The target was a bacterial hemerythrin-like metal-binding domain-containing protein.

Target sequence: MAIEWRTSYEIGVKQIDMQHKALFDKINDLLEACNSNKGKEEVINTINFLGDYVVTHFADEEKLQRESGYPEYAGHKAAHDKFVKDYESLKTRFEQEGISLNFVFTVNKVIVDWLIKHIGNADKAFGDFLKAKG

Starting antibody Fv, with heavy (HC) and light (LC) chains each numbered sequentially: VH: QVQLVQSGAEVKKPGSSVKVSCEASGVNSFLELRSWVRQAPGQGLEWMGGILPNLNAANYAQKFQGRVTITADGLTSTVYMELSRLRSEDTAVYFCARHPILSIFLKKADDIWGQGTMVTVSA VL: DIQMTQSPSSLSASVGDRVTITCRASQSIGIFLNWYQQKPGKAPSLLIFSASRLQSGVPSRFSGSGSGTDFTLTISSLQPEDFATYYCQQTWNPPLTFGQGTKVEIK

Predicted structure:
């Protein structure tokens, strides 16, 4: 059972919508790695790959926000910075605990819940700003 | 349709152990949490612990630490709960259940309960 | 452990009444809260997941709201088949604790 991309998550910016869809794919890769008997090293590799992609995605989004003059850029970037910090904490917890029930619930909280809220609220607001600007 | 079928009622003496089984019909799903929940006569629901069978990763409520063991067999259609050092206060119906844990993304939550197993602890 | 406190512990209401049950968590649990209905001699069944999402097959008179620490289950027009005990459960962190229950009696 995997998280499902929905077109209702689209914000109207083609590059960002493609990256959001790819994020869902990478999160599903992490969930599958947790479910498989492939071992701790394979899960950590998936964690690192997702993290690198998130950093790249945030940089691209932040660039568009600066170039468009998005008034809520500072708050949006602060949310990105916090996620990166929480993501490093998730990695540390995995290194200490391995695959556990607590780790699965942490993935659910840090990654899955955050991503939907961020896309549905903060990224959508940016998309609406661009649409109104014309 | 997935169903959870539990082993039958048990009568036990204080100090003994009980092992209750919970067999699922159908294929195990990714990140399936299988839980054990008990209910003493006239009382509320009490989560005892759970297991992710595919990961063999169990967690227990603090109240039951050291007395409860939850296990899964192989590529598990069956999960077991064993409660040791039984007391009269352990008299209850013991349910196994599947709980929704990634439900904010799902169209339909995964909610399936076994029929319950009455365990009576009496001298 | 996260404690879940339900209110009231019991209530009596007439068919057609609006019934409200509250659940309070001892710490923030986001929207990670389920509501269950249990009839005598039966296993519980899920009504609401993720605080506000109605489970398939559950009548639309049931609704859930809230986030953080305070949650509400509402039955907009009580029916005879709604005589039952209702439980909240947090799914934020193990142990996945339940509230104490609310018994709804039909007058």
């Amino acid at each position: 059972m995997a998280i499902e991309w929905r077109t209702s998550y689209e914000i109207g910016v083609k590059q960002i919508d493609m990256q959001h869809k790819a994020l869902f794919d990478k999160i599903n890769d992490l969930l599958e790695a947790c479910n498989s008997n492939k071992g701790k090293e394979e899960v950590i590799n998936t964690i690192n790959f997702l993290g690198d992609y998130v950093v790249t995605h945030f940089a691209d989004e932040e660039k568009l926000q600066r170039e468009s003059g998005y008034p809520e850029y500072a708050g949006h970037k602060a949310a990105h910075d916090k996620f990166v910090k929480d993501y490093e904490s998730l990695k540390t917890r995995f290194e200490q605990e391995g695959i556990s029930l607590n780790f699965v619930f942490t993935v659910n909280k840090v990654i899955v819940d955050w991503l939907i809220k961020h896309i549905g609220n903060a990224d959508k607001a940016f998309g609406d700003f661009l649409k109104a600007k014309g | 349709q997935v169903q959870l079928v539990q082993s039958g009622a048990e009568v036990k003496k204080p100090g003994s152990s009980v092992k209750v089984s919970c067999e699922a019909s159908g294929v195990n799903s990714f990140l399936e949490l299988r839980s054990w929940v008990r209910q003493a006569p006239g009382q509320g629901l009490e989560w005892m612990g759970g297991i992710l069978p595919n990961l063999n990763a169990a967690n227990y409520a603090q109240k039951f630490q050291g007395r409860v063991t939850i296990t899964a067999d192989g590529l598990t259609s069956t999960v077991y709960m064993e409660l040791s050092r039984l007391r009269s206060e352990d008299t209850a119906v013991y349910f196994c259940a599947r709980h929704p844990i990634l439900s904010i993304f799902l169209k339909k939550a995964d909610d399936i309960w076994g029929q319950g197993t009455m365990v009576t602890v009496s001298a | 452990d996260i404690q879940m406190t339900q209110s009231p512990s019991s209530l009596s209401a007439s068919v057609g009444d609006r019934v409200t049950i509250t659940c309070r968590a001892s710490q923030s649990i986001g929207i990670f809260l389920n509501w269950y209905q249990q009839k005598p001699g039966k296993a519980p069944s899920l009504l609401i997941f993720s605080a506000s999402r109605l489970q398939s097959g559950v009548p639309s008179r049931f609704s859930g709201s809230g986030s953080g620490t305070d949650f509400t289950l509402t039955i907009s027009s009580l029916q005879p088949e709604d005589f039952a005990t209702y439980y909240c459960q947090q799914t934020w962190n193990p142990p996945l604790t339940f509230g104490q229950g609310t018994k709804v009696e039909i007058k």

All structures and binding changes came from a model's predictions of each variant's interface, not from measurements.

## Candidate 1

We began with two mutations: HC A58T, in CDR-H2, where alanine had no consistent target contact, and HC L102I, in CDR-H3, where leucine rested against target N108. The pair was predicted to improve binding and was carried forward.

The pose shifted. The threonine grazed target L101, while the isoleucine stayed against target N108 and added a backbone hydrogen bond to it. That bond may have helped, but neither mutation was tested alone.

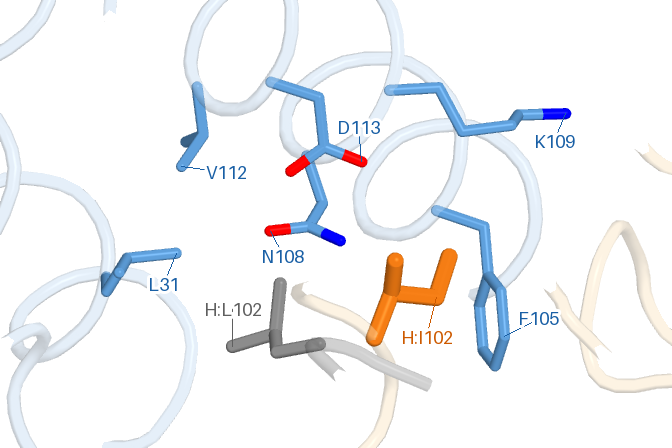
HC L102I near target F105, N108 and K109, with the old side chain gray, the new one orange and target residues blue. Only one of the repeated predictions is pictured each time, with dashes for its possible hydrogen bonds; only those that persist from model to model count as bonds in the text.

## Candidate 2

Next came HC L55F, at a CDR-H2 leucine that touched target C34 and I99. This was a poorer predicted binder than the best design so far, and the leucine stayed.

The model could not place the complex reliably. One possibility was that a rigid ring fitted this patch less easily than the smaller leucine.

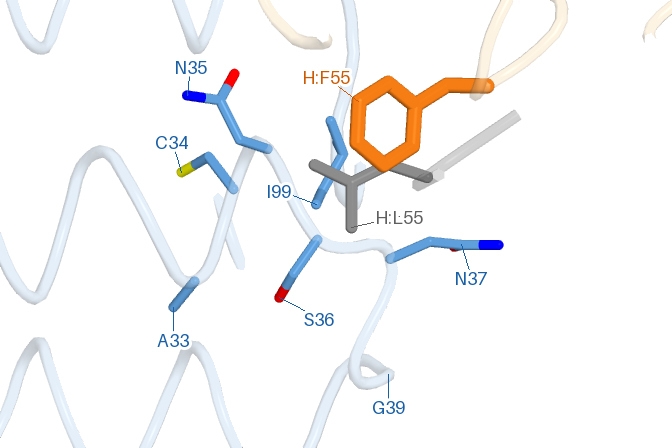
HC L55F beside target C34, N35, N37 and I99.

## Candidate 3

HC G50D replaced a CDR-H2 glycine that just brushed target L101. The mutation was predicted to impair binding greatly and was dropped.

No dependable pose emerged, but consider the chemistry: aspartate brought bulk and charge next to a hydrophobic side chain, and burying that charge would probably have been costly.

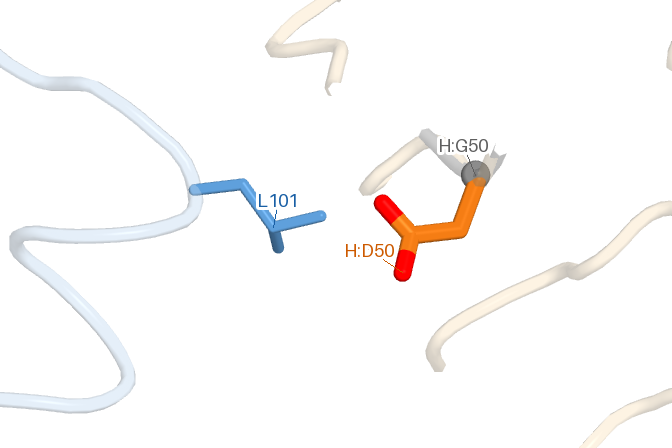
HC G50D near target L101, with the variant laid onto the earlier design's pose.

## Candidate 4

In CDR-H1, HC L33P changed a leucine that also lay against target L101. The result was a much poorer predicted binder, and it was discarded.

Its placement on the target was uncertain. Proline may have given up the leucine's hydrophobic contact, strained the backbone, or both.

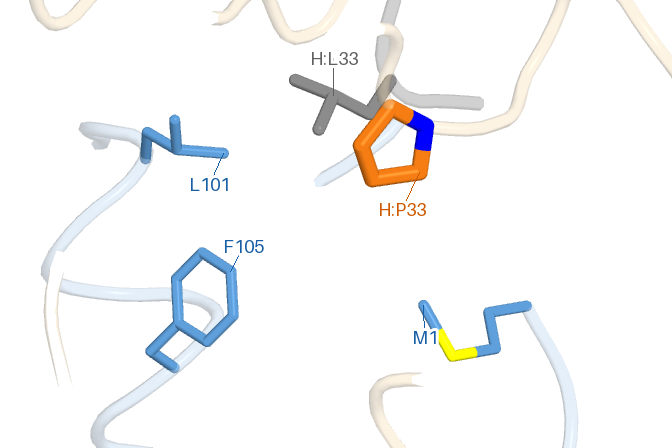
HC L33P with target M1, L101 and F105.

## Candidate 5

What about tryptophan there? HC L33W put a large aromatic group in place of the same leucine against target L101. It too was predicted to impair binding severely, so the leucine remained.

Again the pose was unreliable. Taken together, the two substitutions suggested that this site needed something close to leucine's size and shape, and that hydrophobicity alone was not enough.

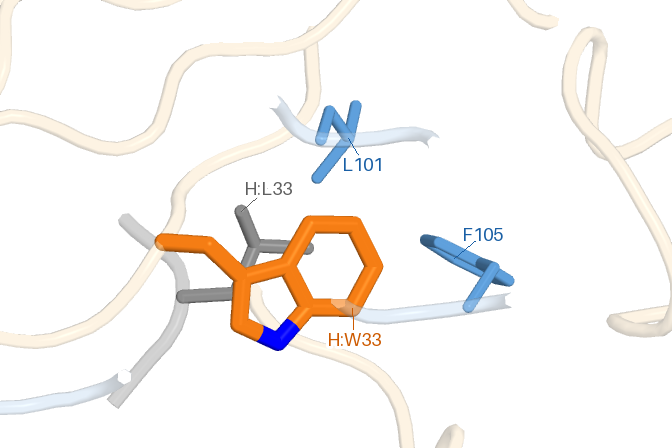
HC L33W with target L101 and F105.

## Candidate 6

This candidate combined HC F105G in CDR-H3 with LC W92Y in CDR-L3. The phenylalanine had touched target Y9 and I116; the tryptophan had lain against target K109 and made a backbone hydrogen bond to it. The pair was predicted to improve binding greatly, giving a new best design so far.

The glycine formed a backbone hydrogen bond to target R6, and the tyrosine preserved both interactions with target K109. Elsewhere, HC I101 gained a backbone hydrogen bond to target N108, HC L55 traded target C34 for N37, and HC A57 replaced HC N59 against target L101. Trimming bulk may have let the loops settle better, though the credit could not be divided between the mutations.

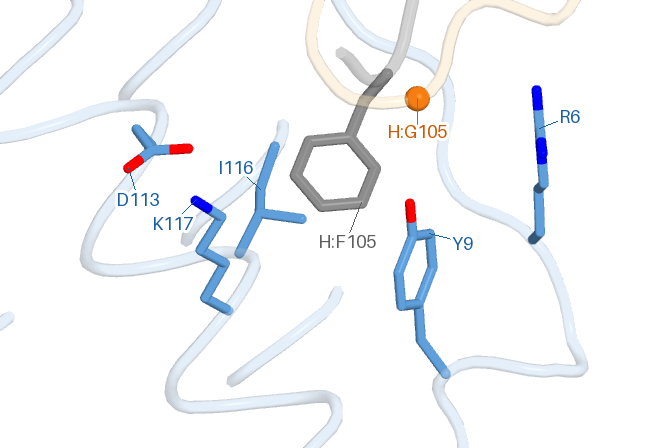
HC F105G near target R6, Y9 and I116.

## Candidate 7

Here HC L55F came with HC A57L, both in CDR-H2. The old leucine touched target N37 and I99, and the alanine touched target S100 and L101. This was a far poorer predicted binder, and neither mutation was kept.

The ring lay against target C34, N35 and V104, and the new leucine reached target I99 as well as S100 and L101. But HC F30 lost target L31 and E32, and HC L31 lost target C34. A bulkier CDR-H2 seemed to come at the expense of CDR-H1.

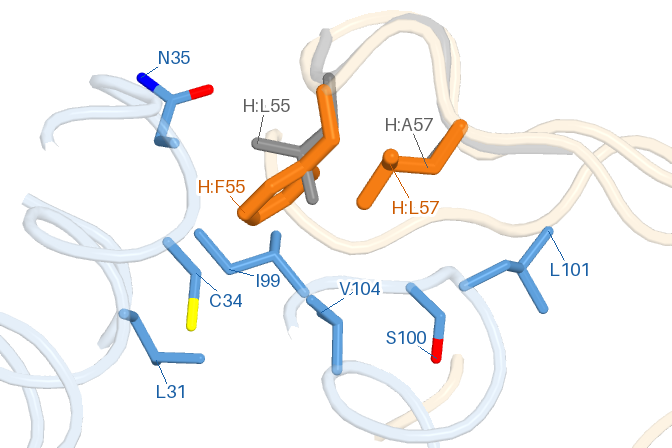
HC L55F and HC A57L near target C34, I99 and L101, with the old binder laid onto the new pose.

## Candidate 8

HC L55F, at the leucine against target N37 and I99, was now paired with HC I101V. That CDR-H3 isoleucine contacted target V104 and F105, with a backbone hydrogen bond to target N108. The combination was predicted to impair binding sharply and was set aside.

Valine retained those interactions and the ring touched target I99, yet the pose moved. Despite some new contacts elsewhere, HC F30 came away from target A2, L31 and E32, which may explain the decline.

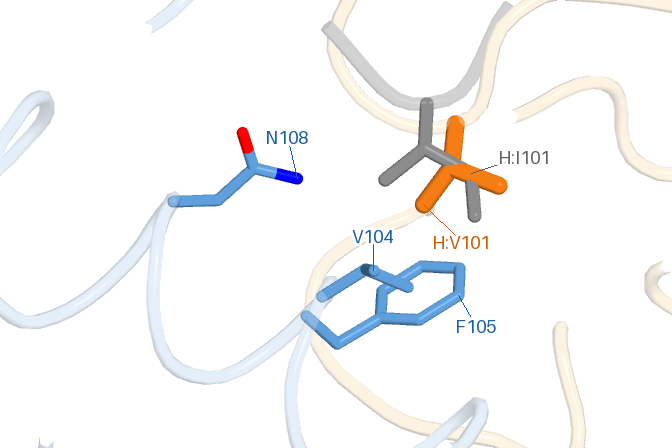
HC I101V near target V104, F105 and N108, with the old binder laid onto the new pose.

## Candidate 9

The next pairing was HC L55F with LC N93S, changing the leucine beside target N37 and I99 and a CDR-L3 asparagine hydrogen-bonded to target K109. It gave a much poorer predicted binder and went no further.

There was no trustworthy pose to inspect. Serine might have been too short to reach the lysine, but its effect could not be separated from the ring's.

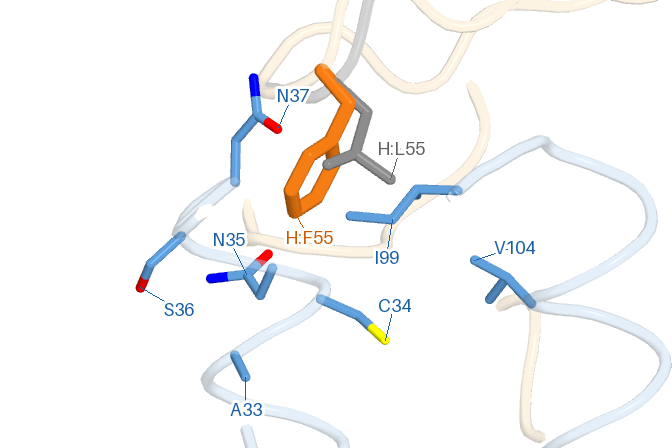
HC L55F near target N37 and I99, with the variant laid onto the earlier design's pose.

## Candidate 10

Then HC L55F, again at the contact with target N37 and I99, was joined by LC F32Y, at a CDR-L1 phenylalanine against target K109 and D113. Together they were predicted to impair binding, and both were dropped.

The tyrosine stayed on target K109 and hydrogen-bonded to target D113, while HC F55 touched target C34, N35, S36 and I99. Meanwhile, HC A57 lost target L101 and HC I102 lost target L31. These mixed changes did not clearly explain the outcome.

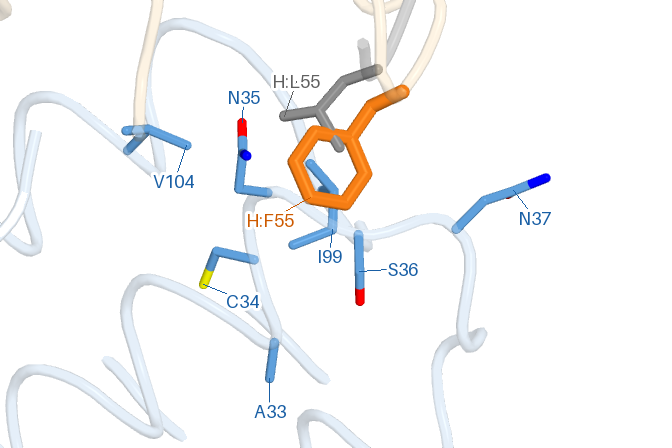
HC L55F among target C34, N35, S36 and I99.

## Candidate 11

HC L31M and HC L55F changed two leucines. The first, in CDR-H1, nestled among target L31, C34, N35 and V104, with a backbone hydrogen bond to N35; the second touched target N37 and I99. The candidate was a far poorer predicted binder, so both leucines stayed.

The model found no convincing arrangement. Flexible methionine may have fitted less snugly than branched leucine, although HC L55F had already been unfavorable alone.

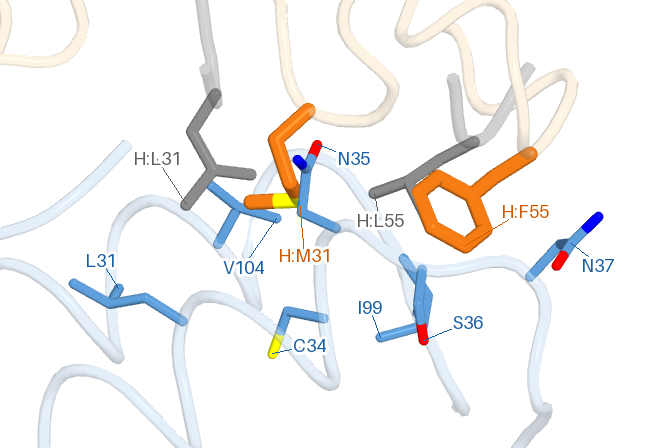
HC L31M and HC L55F near target L31, C34, N35 and I99.

## Candidate 12

Now came HC G105P and LC L96R. The CDR-H3 glycine made a backbone hydrogen bond to target R6, and the CDR-L3 leucine sat against target F105. These mutations were predicted to impair binding greatly and were not retained.

With the pose unresolved, the cause remained a guess. Proline could have restricted the loop, while arginine would have brought charge to a hydrophobic contact.

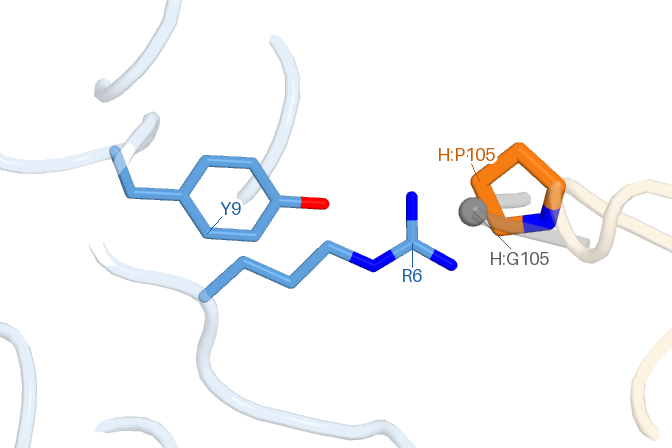
HC G105P near target R6 and Y9, with the variant laid onto the earlier design's pose.

## Candidate 13

LC I31D replaced a CDR-L1 isoleucine that leaned on target K117. This was a better predicted binder and became the best design so far.

The aspartate formed a salt bridge with that lysine. It also sat near the like charge of target D113, and HC G105 lost its hydrogen bond to target R6, but the new attraction apparently outweighed both costs.

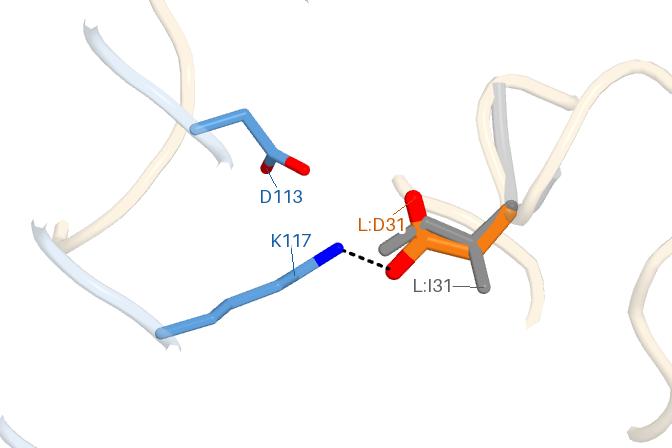
LC I31D with target D113 and K117.

## Candidate 14

LC F32N and LC Y92Q exchanged two rings for amides. The phenylalanine touched target K109 and D113; the tyrosine lay against target K109 and bonded to it through the backbone. The exchange was predicted to impair binding severely and was rejected.

The asparagine touched and hydrogen-bonded to target K109, but the glutamine only skimmed target F105 and K109, and LC N93 lost its hydrogen bond to that lysine. The rings had probably supported the lysine's hydrocarbon stem better than the amides could.

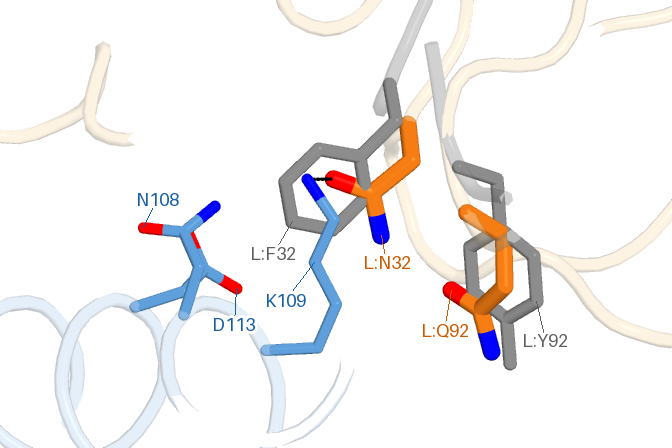
LC F32N and LC Y92Q near target N108, K109 and D113.

## Candidate 15

HC F30S came with HC T58K. The CDR-H1 phenylalanine spanned target M1, A2, L31, E32 and N35, whereas the CDR-H2 threonine scarcely reached target L101. This was a poorer predicted binder, and neither mutation was adopted.

The serine hydrogen-bonded to the backbone of target M1 and still touched target N35, the lysine remained marginal, and HC G105 regained its bond to target R6. Those bonds seemingly could not replace the ring's broad contact, though the lysine may also have mattered.

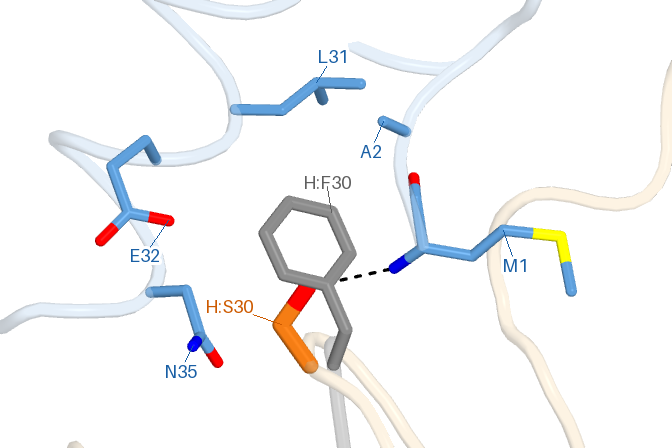
HC F30S among target M1, A2, L31, E32 and N35.

## What the predictions favored

The best design overall was candidate 13, a far better predicted binder than the start. It carried HC A58T, L102I and F105G, with LC I31D and W92Y, and its interface was modelled with confidence.

Final sequence: VH: QVQLVQSGAEVKKPGSSVKVSCEASGVNSFLELRSWVRQAPGQGLEWMGGILPNLNATNYAQKFQGRVTITADGLTSTVYMELSRLRSEDTAVYFCARHPIISIGLKKADDIWGQGTMVTVSA VL: DIQMTQSPSSLSASVGDRVTITCRASQSIGDFLNWYQQKPGKAPSLLIFSASRLQSGVPSRFSGSGSGTDFTLTISSLQPEDFATYYCQQTYNPPLTFGQGTKVEIK

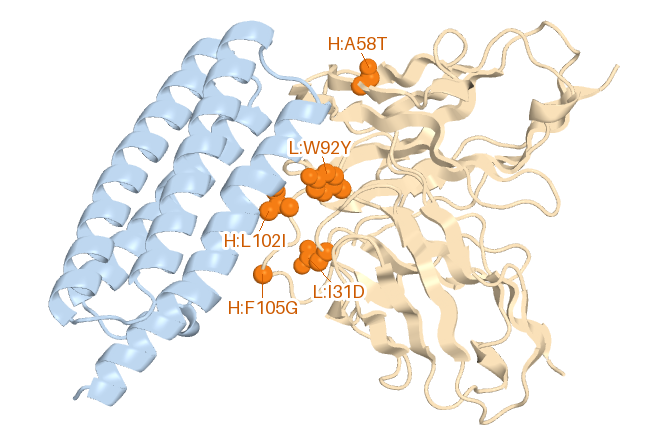
The whole final complex, with the target pale blue, the binder pale orange and side chains that differ from the start as orange spheres.

So what did this target want? The predictions favored closely fitted aliphatic side chains over target L31, I99, L101, V104 and F105: leucines at HC 31, 33, 52 and 55 and LC 96, and isoleucines at HC 101 and 102. They favored rings at HC 30, reaching the target's N-terminus, and at LC 32 and 92, against target K109. Glycine at HC 105 was favored together with tyrosine at LC 92.

Polar groups had specific partners: HC N54 with target N35, the HC I101 backbone with target N108, LC N93 with target K109, and an aspartate at LC 31 with target K117.

The predictions argued against aspartate at HC 50, proline or tryptophan at HC 33, and phenylalanine at HC 55, which appeared only in poorer predicted binders. Less directly, because those mutations came in pairs, they argued against arginine at LC 96 with proline at HC 105, and against trading the retained rings for smaller polar side chains, even when new hydrogen bonds formed.